# Designing a nanobody against a Bacillota carbohydrate-binding protein

The target is a carbohydrate-binding protein from a Bacillota bacterium, possibly a single domain of it. The site consists mostly of loops, with a few helix and strand residues alongside. The binder is a nanobody (VHH).

Target sequence: MQDVFVDGRIAVKPMPVYQGRRATVKYKGLLAQSGAQKVYMHVGYGQDWKNSTDIPMSYVGGQCWQTDVTIDGTDRLNFCFRDNGGNWDNNWGMNWAVEIL

Starting binder: QVQLVESGGGSVQAGGSLRLSCVASGDTFSLAIMGWFRQAPGKEREGVAALIVSSGTTYYADSVKGRFTVSLDNAKNTVYLQMNSLKPEDTALYYCAAARSLLLRSPGYDGIDYWGQGTQVTVSA

Structure prediction before any mutation:
């Protein structure tokens, strides 16, 4: 099974994600391309971004960052990314979202 | 200082097409990314499409993928939004937007440097 990067920036496995289970998220977007020293995944649930948190990601080579996310909410997993220097990649304000089953 | 001026908005029936234009003037050499936002009545402004000036790489909101195309004519300093298969849900005030940096300094759209005045798009059933 190969990672499928949507627009070359984000891979989520599985897709869609399941409540109470784990998903793996990979990131190759603007922060990775700019050489960020630390990348965090900013996540929340539903349109209100409930229970939002920042998850530190691990660099896995090839300008790629990765983390596992335990799906602790319902509706949709919303996310974007930040570094440790106040820079954000929020997909031009659109963010990213994956349905939770 | 950059000035953005949109045009091409109007009314169309569902299934129709429109092409928006945004002419940039002033210190346009400093722009790294350009694109489009929209705001429907009673809703928050949302990103629609973006284009990285240096590479031509494009990004789209999920709700418009496959229907909208953003493009740039560098010679005219003009960014376009081709909107096909329009739906009533696309009804909104469409803003051209531009930033000097690819990375924003906030999680929202507060990091956008320049905004146009907006052009109205109305899609009737």

Numbering runs sequentially along each chain and follows no antibody scheme. All structures and effects here come from computation, and none from experiment. Each trial makes its swaps in the working design, meaning the best binder so far.

## Around target Trp92, Arg9 and Trp88

At the start, binder Ile33, Phe37, Ala50, Ala97 and Ile112 surround target Trp92. The binder's CDR3 loop runs along target Asn87, Trp88 and Asn90 and reaches the helical Leu30 and Leu31.

In trial 1, swapping isoleucine 33 to leucine in CDR1 seems to diminish predicted affinity. The isoleucine rests against target Trp92, while the variant cannot be placed reliably on the target. The two side chains are equal in size, so the position of the branch may matter for fitting against the ring.

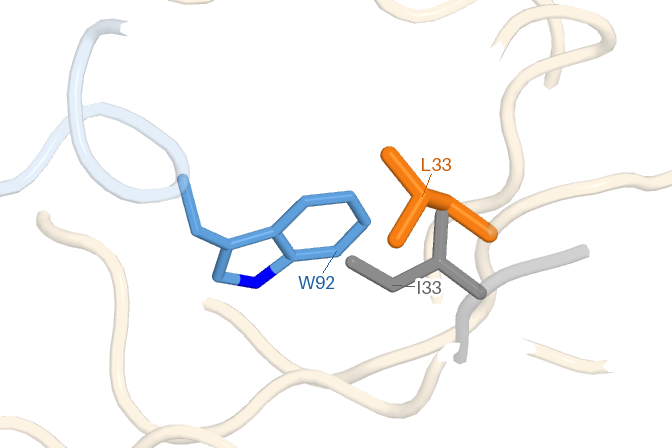
Isoleucine 33 to leucine beside target Trp92, with the old side chain in gray, the new one in orange and the target in blue. Here and below, any dashes link polar atoms that lie close in one sampled model; the description keeps to bonds found in a majority of the models.

Trial 2 swaps alanine 50 to isoleucine in CDR2 and arginine 105 to asparagine in CDR3. Predicted status: affinity diminished versus the working design. Ala50 touches target Trp92, and Arg105 hydrogen-bonds to target Asn87 and the Gly85 backbone. Isoleucine might crowd the tryptophan, but the variant has no dependable model and neither swap is tested alone.

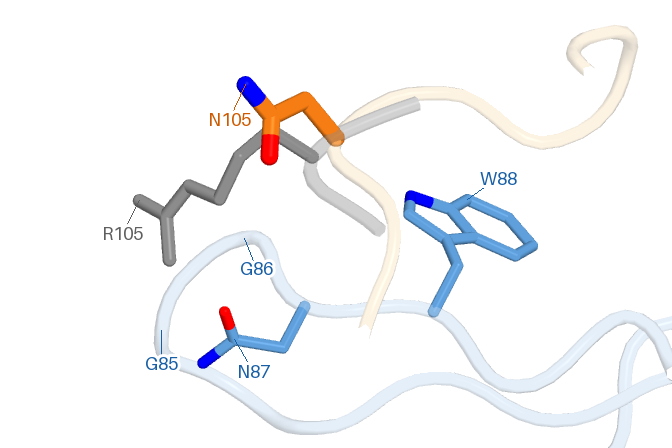
Arginine 105 to asparagine, near target Gly85, Gly86, Asn87 and Trp88.

The trial 3 variant, with isoleucine 33 to lysine and tyrosine 59 to tryptophan, is predicted to bind worse. Ile33 lies against target Trp92 and Tyr59, in CDR2, against target Arg9. The new contacts are uncertain. Either a charge in the nonpolar cluster or a larger ring beside the arginine could be responsible.

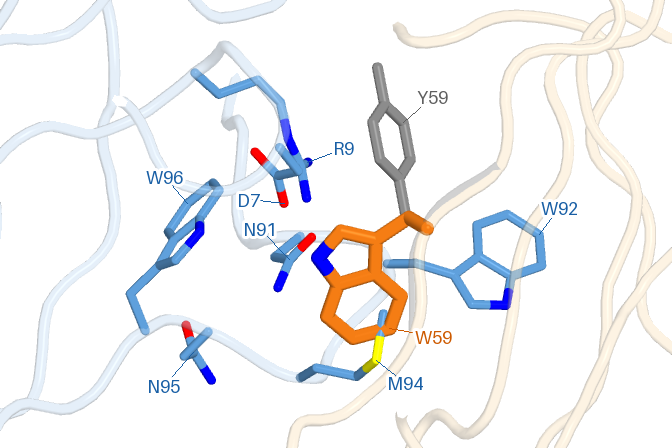
Tyrosine 59 to tryptophan, overlaid on the earlier design's pose, near target Asp7, Arg9, Trp92 and Met94.

In trial 4, swapping tyrosine 59 to phenylalanine and serine 106 to methionine appears to lower computed affinity. The first removes the hydroxyl from the ring that meets target Arg9. The second enlarges a CDR3 residue that only grazes target Trp88 and Asn90. No trustworthy arrangement emerges, so the contacts leave the loss unexplained.

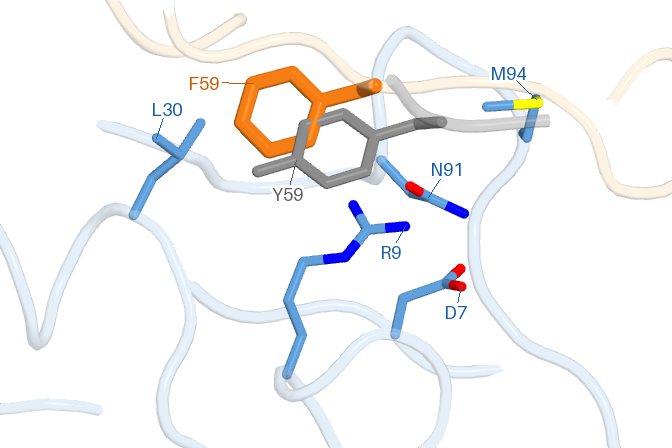
Tyrosine 59 to phenylalanine, with target Asp7, Arg9, Asn91 and Met94.

Trial 5 swaps glycine 35 to tyrosine and leucine 104 to valine. Modelled status: affinity down from the working design. Gly35, in CDR1, hardly reaches target Trp92, while Leu104, in CDR3, pairs backbone to backbone with target Trp88. The variant's placement is unresolved. Tyrosine may be too large for the space, or valine may suit the loop less well.

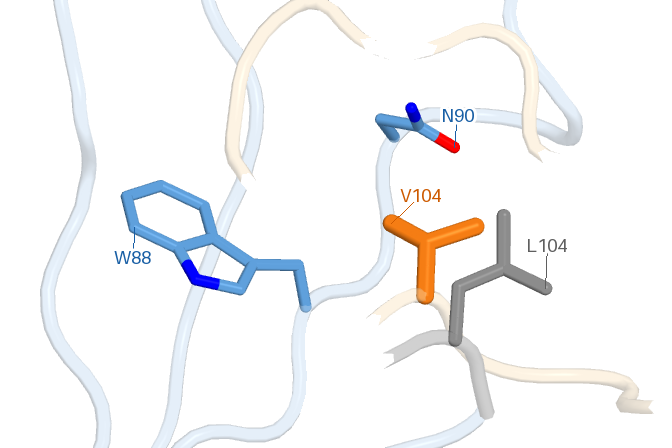
Leucine 104 to valine, beside target Trp88 and Asn90.

The trial 6 variant, with glycine 35 to isoleucine and arginine 105 to leucine, is expected to bind about equally. Ile35 makes firmer contact with target Trp92 than glycine does. Leu105 gives up the arginine's hydrogen bonds and only skims target Gly86, Asn87 and Trp88. Binder Phe37, Ala97 and Ile112 lose their hold on target Trp92, while binder Tyr59 gains contact with it and Leu102 adds a backbone hydrogen bond to it. Gains and losses may cancel, and the starting binder remains the working design.

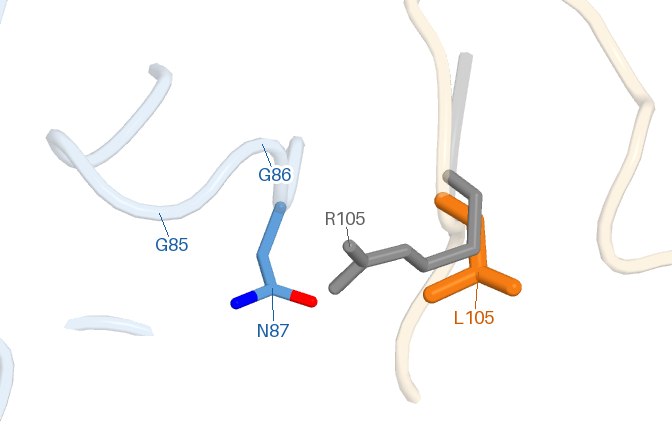
Arginine 105 to leucine, next to target Gly85, Gly86 and Asn87.

## Between the target's helix and Trp88

In trial 7, swapping leucine 103 to phenylalanine in CDR3 seems to enhance predicted affinity greatly. The leucine contacts target Leu30, Leu31 and Asn87. Phenylalanine keeps these and also reaches Ser34 and Trp88, suggesting that a broad, nonpolar ring better fills the space between helix and loop. Nearby, binder Leu104 settles against target Asn90 and Trp92, and binder Arg105 gains a hydrogen bond to the target's Gly86 backbone. Phe103 joins the working design.

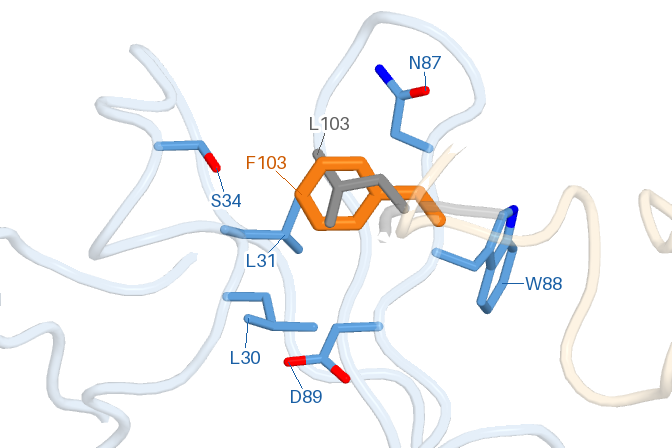
Leucine 103 to phenylalanine, among target Leu30, Leu31, Ser34, Asn87 and Trp88.

Trial 8 swaps phenylalanine 103 to leucine and glycine 111 to serine, also in CDR3. Predicted status: affinity sharply diminished. Gly111 has no consistent contact with the target, and the variant yields no reliable complex. Given trial 7, removing the ring that links the target's helix to Trp88 could explain the drop, though the serine may contribute.

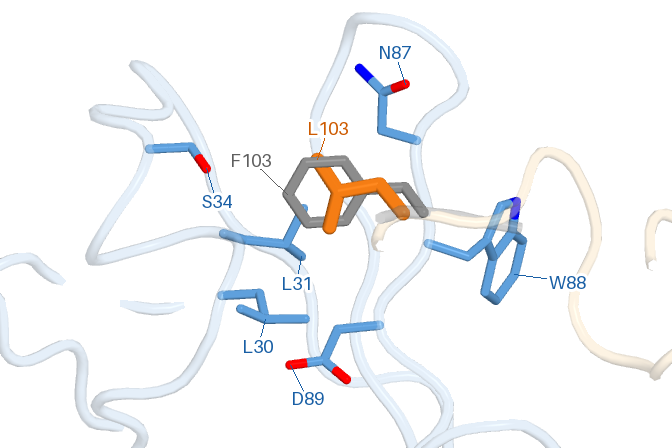
Phenylalanine 103 to leucine, with target Leu30, Leu31, Ser34, Asn87 and Trp88.

The trial 9 variant, phenylalanine 103 to arginine, is predicted to bind far worse. Where the arginine would sit is unclear. A flexible, charged side chain is presumably a poor substitute for a ring lying against target Leu30, Leu31 and Trp88, since shielding a charge from water is costly.

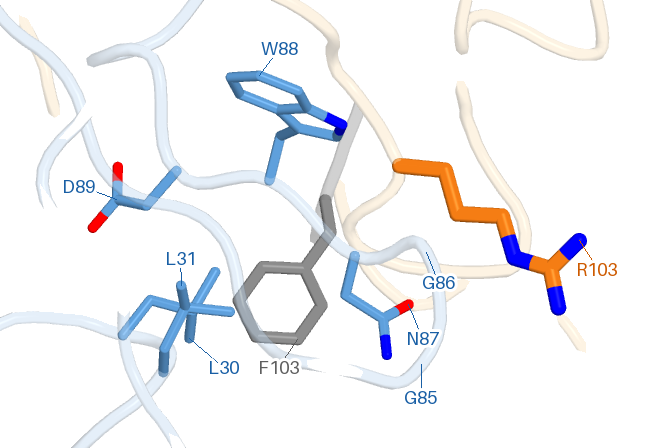
Phenylalanine 103 to arginine, near target Leu30, Leu31 and Gly85 through Asp89.

In trial 10, swapping tyrosine 59 to arginine and phenylalanine 103 to tyrosine appears to cut computed affinity steeply. The variant has no dependable placement. Binder Arg59 could repel target Arg9, which Tyr59 contacts, and a hydroxyl at position 103 could lack a partner near the target's leucines. The trial cannot separate these possibilities.

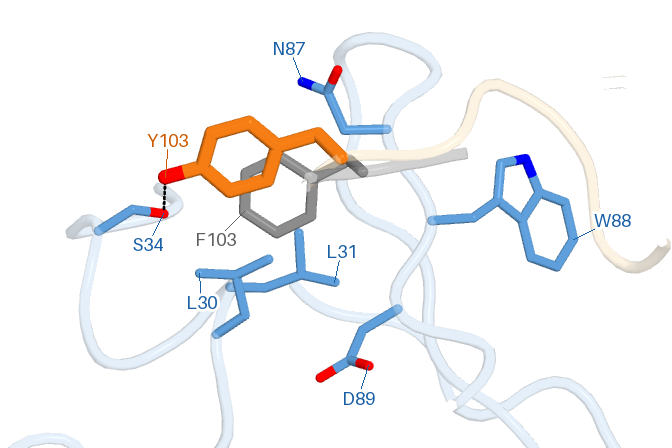
Phenylalanine 103 to tyrosine, beside target Leu30, Leu31, Ser34, Asn87 and Trp88.

## Along CDR3, from target His42 to the helix

Trial 11 swaps proline 107 to arginine and tyrosine 109 to phenylalanine. Modelled status: affinity improved over the working design. Pro107 touches target His42, Cys80 and Trp88, and its backbone hydrogen-bonds to Asn90 and Asn95. Arginine keeps all of this except the Cys80 contact, reaches target Trp49 and adds a hydrogen bond to His42. Its long chain and flat, charged tip plausibly suit these aromatic rings. Position 109 makes no lasting target contact before or after, so the contacts point to the arginine, although it is not tested alone. Both swaps carry forward.

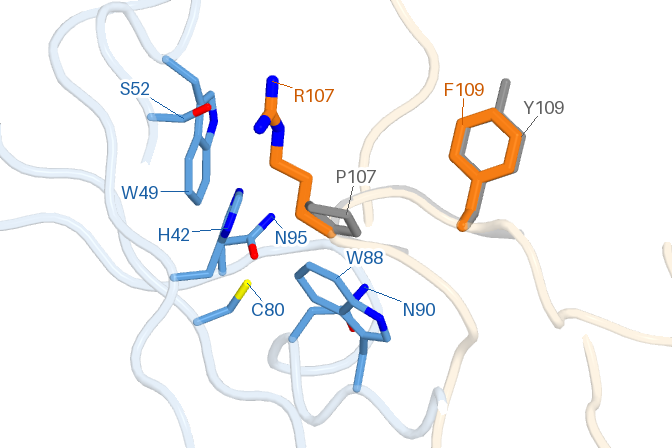
Proline 107 to arginine and tyrosine 109 to phenylalanine, with target His42, Trp49, Cys80 and Trp88.

The trial 12 variant, with serine 106 to valine and arginine 107 to lysine, is expected to bind much worse. Valine loses the serine's backbone hydrogen bond to target Asn90. Lysine still lies against target Trp49 and Trp88, but loses His42 and the backbone bonds to Asn90 and Asn95. Binder Arg105 also lets go of target Gly86. Positive charge alone may be insufficient at 107, or the branched valine may distort the loop.

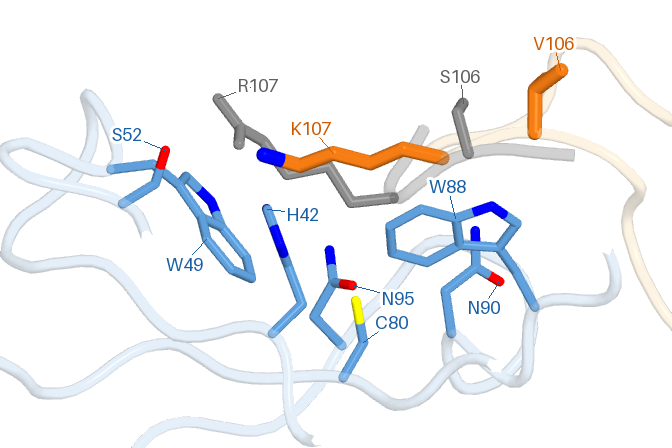
Serine 106 to valine and arginine 107 to lysine, near target His42, Trp49, Trp88, Asn90 and Asn95.

In trial 13, swapping phenylalanine 103 to valine seems to diminish predicted affinity greatly. In the working design the ring contacts target Leu30, Leu31, Asn87 and Trp88, whereas valine keeps only Leu30 and Asn87. Though nonpolar, it is apparently too short to span the gap.

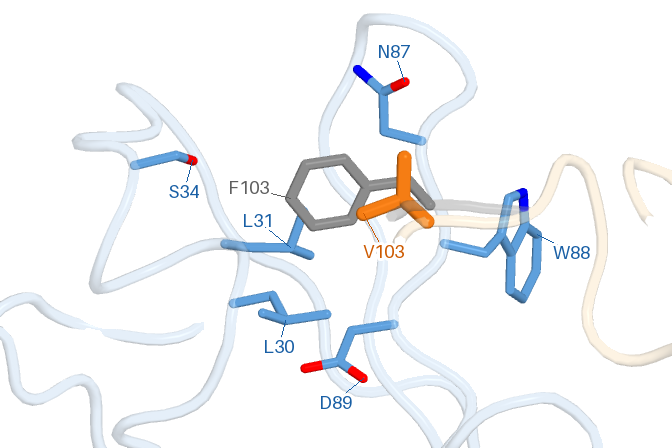
Phenylalanine 103 to valine, among target Leu30, Leu31, Asn87 and Trp88.

## The cluster around target Trp92

Trial 14 swaps methionine 34 to isoleucine in CDR1. Predicted status: affinity roughly retained. Both residues only brush target Trp92, which probably explains why so little changes. The working design keeps methionine.

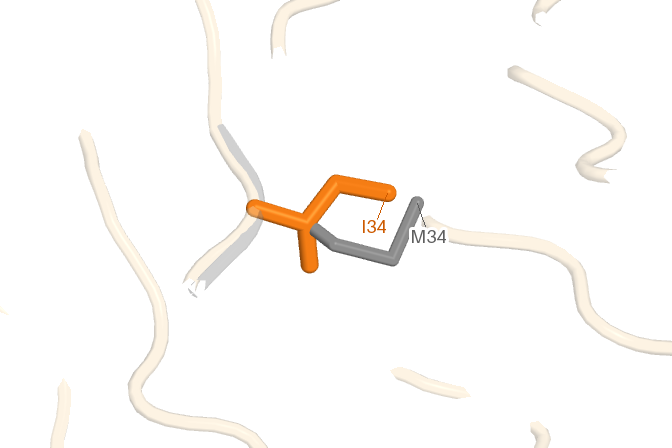
Methionine 34 to isoleucine, with no target residue near enough to draw.

The trial 15 variant, with isoleucine 33 to tyrosine and alanine 99 to leucine, is predicted to bind better. Tyr33 keeps the contact with target Trp92 and extends to Leu30. Leu99, in CDR3, presses against target Trp92, which alanine scarcely reaches. Binder Trp36, in the framework, also gains a backbone hydrogen bond to that residue. The larger side chains likely enclose the tryptophan more fully, but their separate shares are unknown. Both enter the working design.

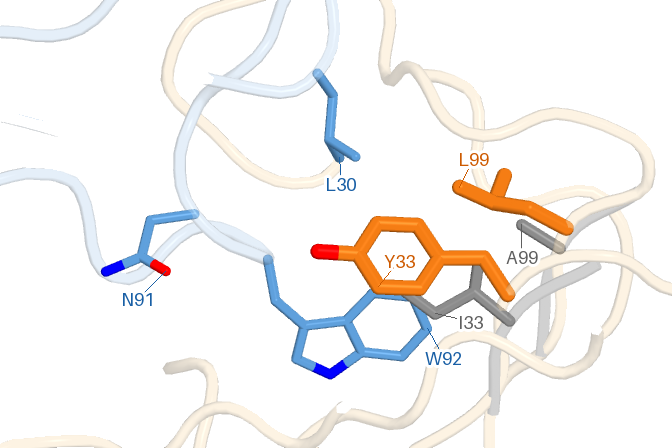
Isoleucine 33 to tyrosine and alanine 99 to leucine, with target Leu30, Asn91 and Trp92.

In trial 16, swapping arginine 105 to leucine and isoleucine 112 to valine, both in CDR3, seems to leave computed affinity about intact. Leu105 keeps the backbone hydrogen bond to target Trp88 but loses the arginine's bonds to Gly86 and Asn87. The shorter Val112 no longer holds against target Trp92. These contacts may contribute little, and the working design stays unchanged.

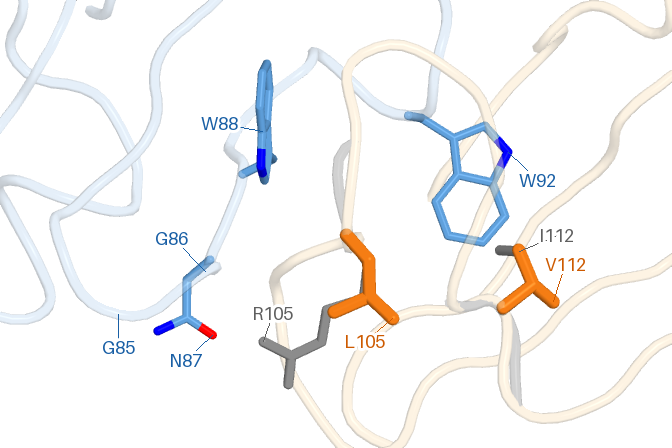
Arginine 105 to leucine and isoleucine 112 to valine, near target Gly86, Asn87, Trp88 and Trp92.

## Target Arg9 and the Trp88 loop

Trial 17 swaps tyrosine 59 to aspartate and arginine 107 to leucine. Modelled status: affinity far below the working design. The variant cannot be positioned with confidence. Aspartate offers target Arg9 an opposite charge but removes the ring that lies against it. Leucine cannot make the arginine's hydrogen bond to target His42 and may fall short of Trp49. Either swap could account for the loss.

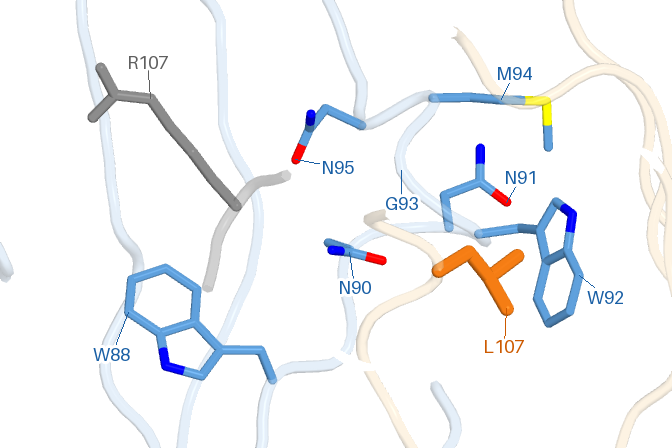
Arginine 107 to leucine, overlaid on the earlier design's pose, near target Trp88, Asn90, Trp92 and Asn95.

The trial 18 variant, with phenylalanine 103 to leucine and leucine 104 to glutamine, is expected to bind far worse. Leu103 keeps target Leu30, Leu31 and Asn87 but loses Ser34 and Trp88. Gln104 preserves the backbone pairing with target Trp88 and the contact with Asn90, to which it adds a hydrogen bond. Binder Arg105, however, loses its bonds to target Gly86, Asn87 and Trp88. Trial 7 makes the missing ring the likely cause, without ruling out the glutamine.

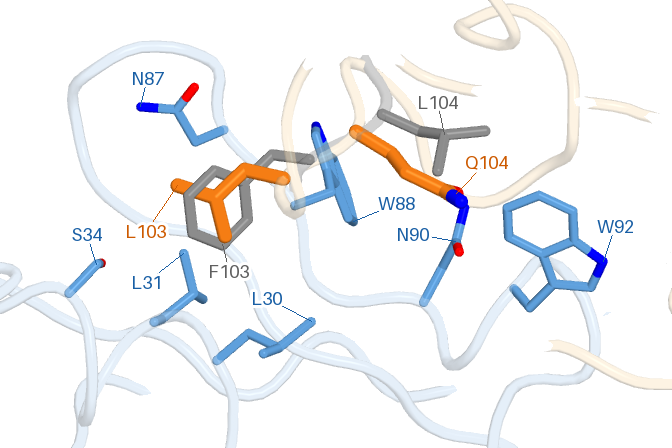
Phenylalanine 103 to leucine and leucine 104 to glutamine, with target Leu30, Leu31, Ser34, Trp88 and Asn90.

## The whole interface

The best design overall comes from trial 15 and is predicted to bind far better than the starting binder. It differs from the start by Tyr33, Leu99, Phe103, Arg107 and Phe109.

Final binder: QVQLVESGGGSVQAGGSLRLSCVASGDTFSLAYMGWFRQAPGKEREGVAALIVSSGTTYYADSVKGRFTVSLDNAKNTVYLQMNSLKPEDTALYYCAALRSLFLRSRGFDGIDYWGQGTQVTVSA

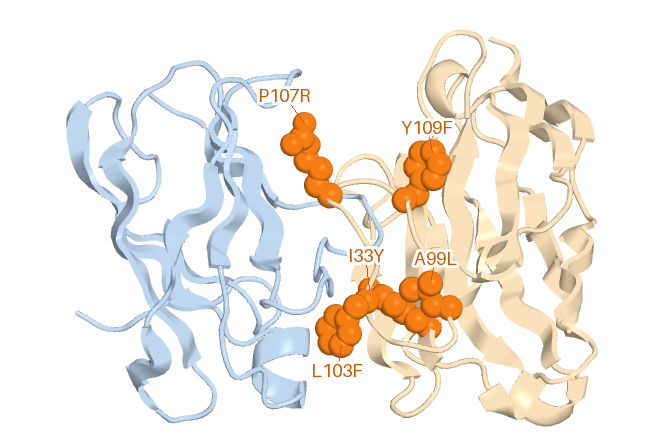
The final complex, with the target in pale blue, the binder in pale orange and the side chains that differ from the start as orange spheres.

The predictions most clearly favor phenylalanine at binder position 103, bridging target Leu30 and Leu31 to Trp88. Leucine, valine and arginine each fare much worse there, as does tyrosine in a paired swap.

They also favor a close, largely nonpolar enclosure for target Trp92, with binder Tyr33 and Leu99 together joining Phe37, Ala50 and Ala97. At binder position 107 they favor arginine, introduced alongside Phe109, which can both hydrogen-bond to target His42 and lie against Trp49 and Trp88. The backbone bonds from CDR3 to target Trp88, Asn90 and Asn95 look worth preserving, while binder positions 34, 105 and 112 appear to tolerate some change.

The main thing to avoid is a smaller or charged side chain at binder position 103. The predictions also disfavor leucine at 33 and, on the weaker evidence of paired swaps, lysine at 33, lysine or leucine at 107, and replacing the Tyr59 that meets target Arg9.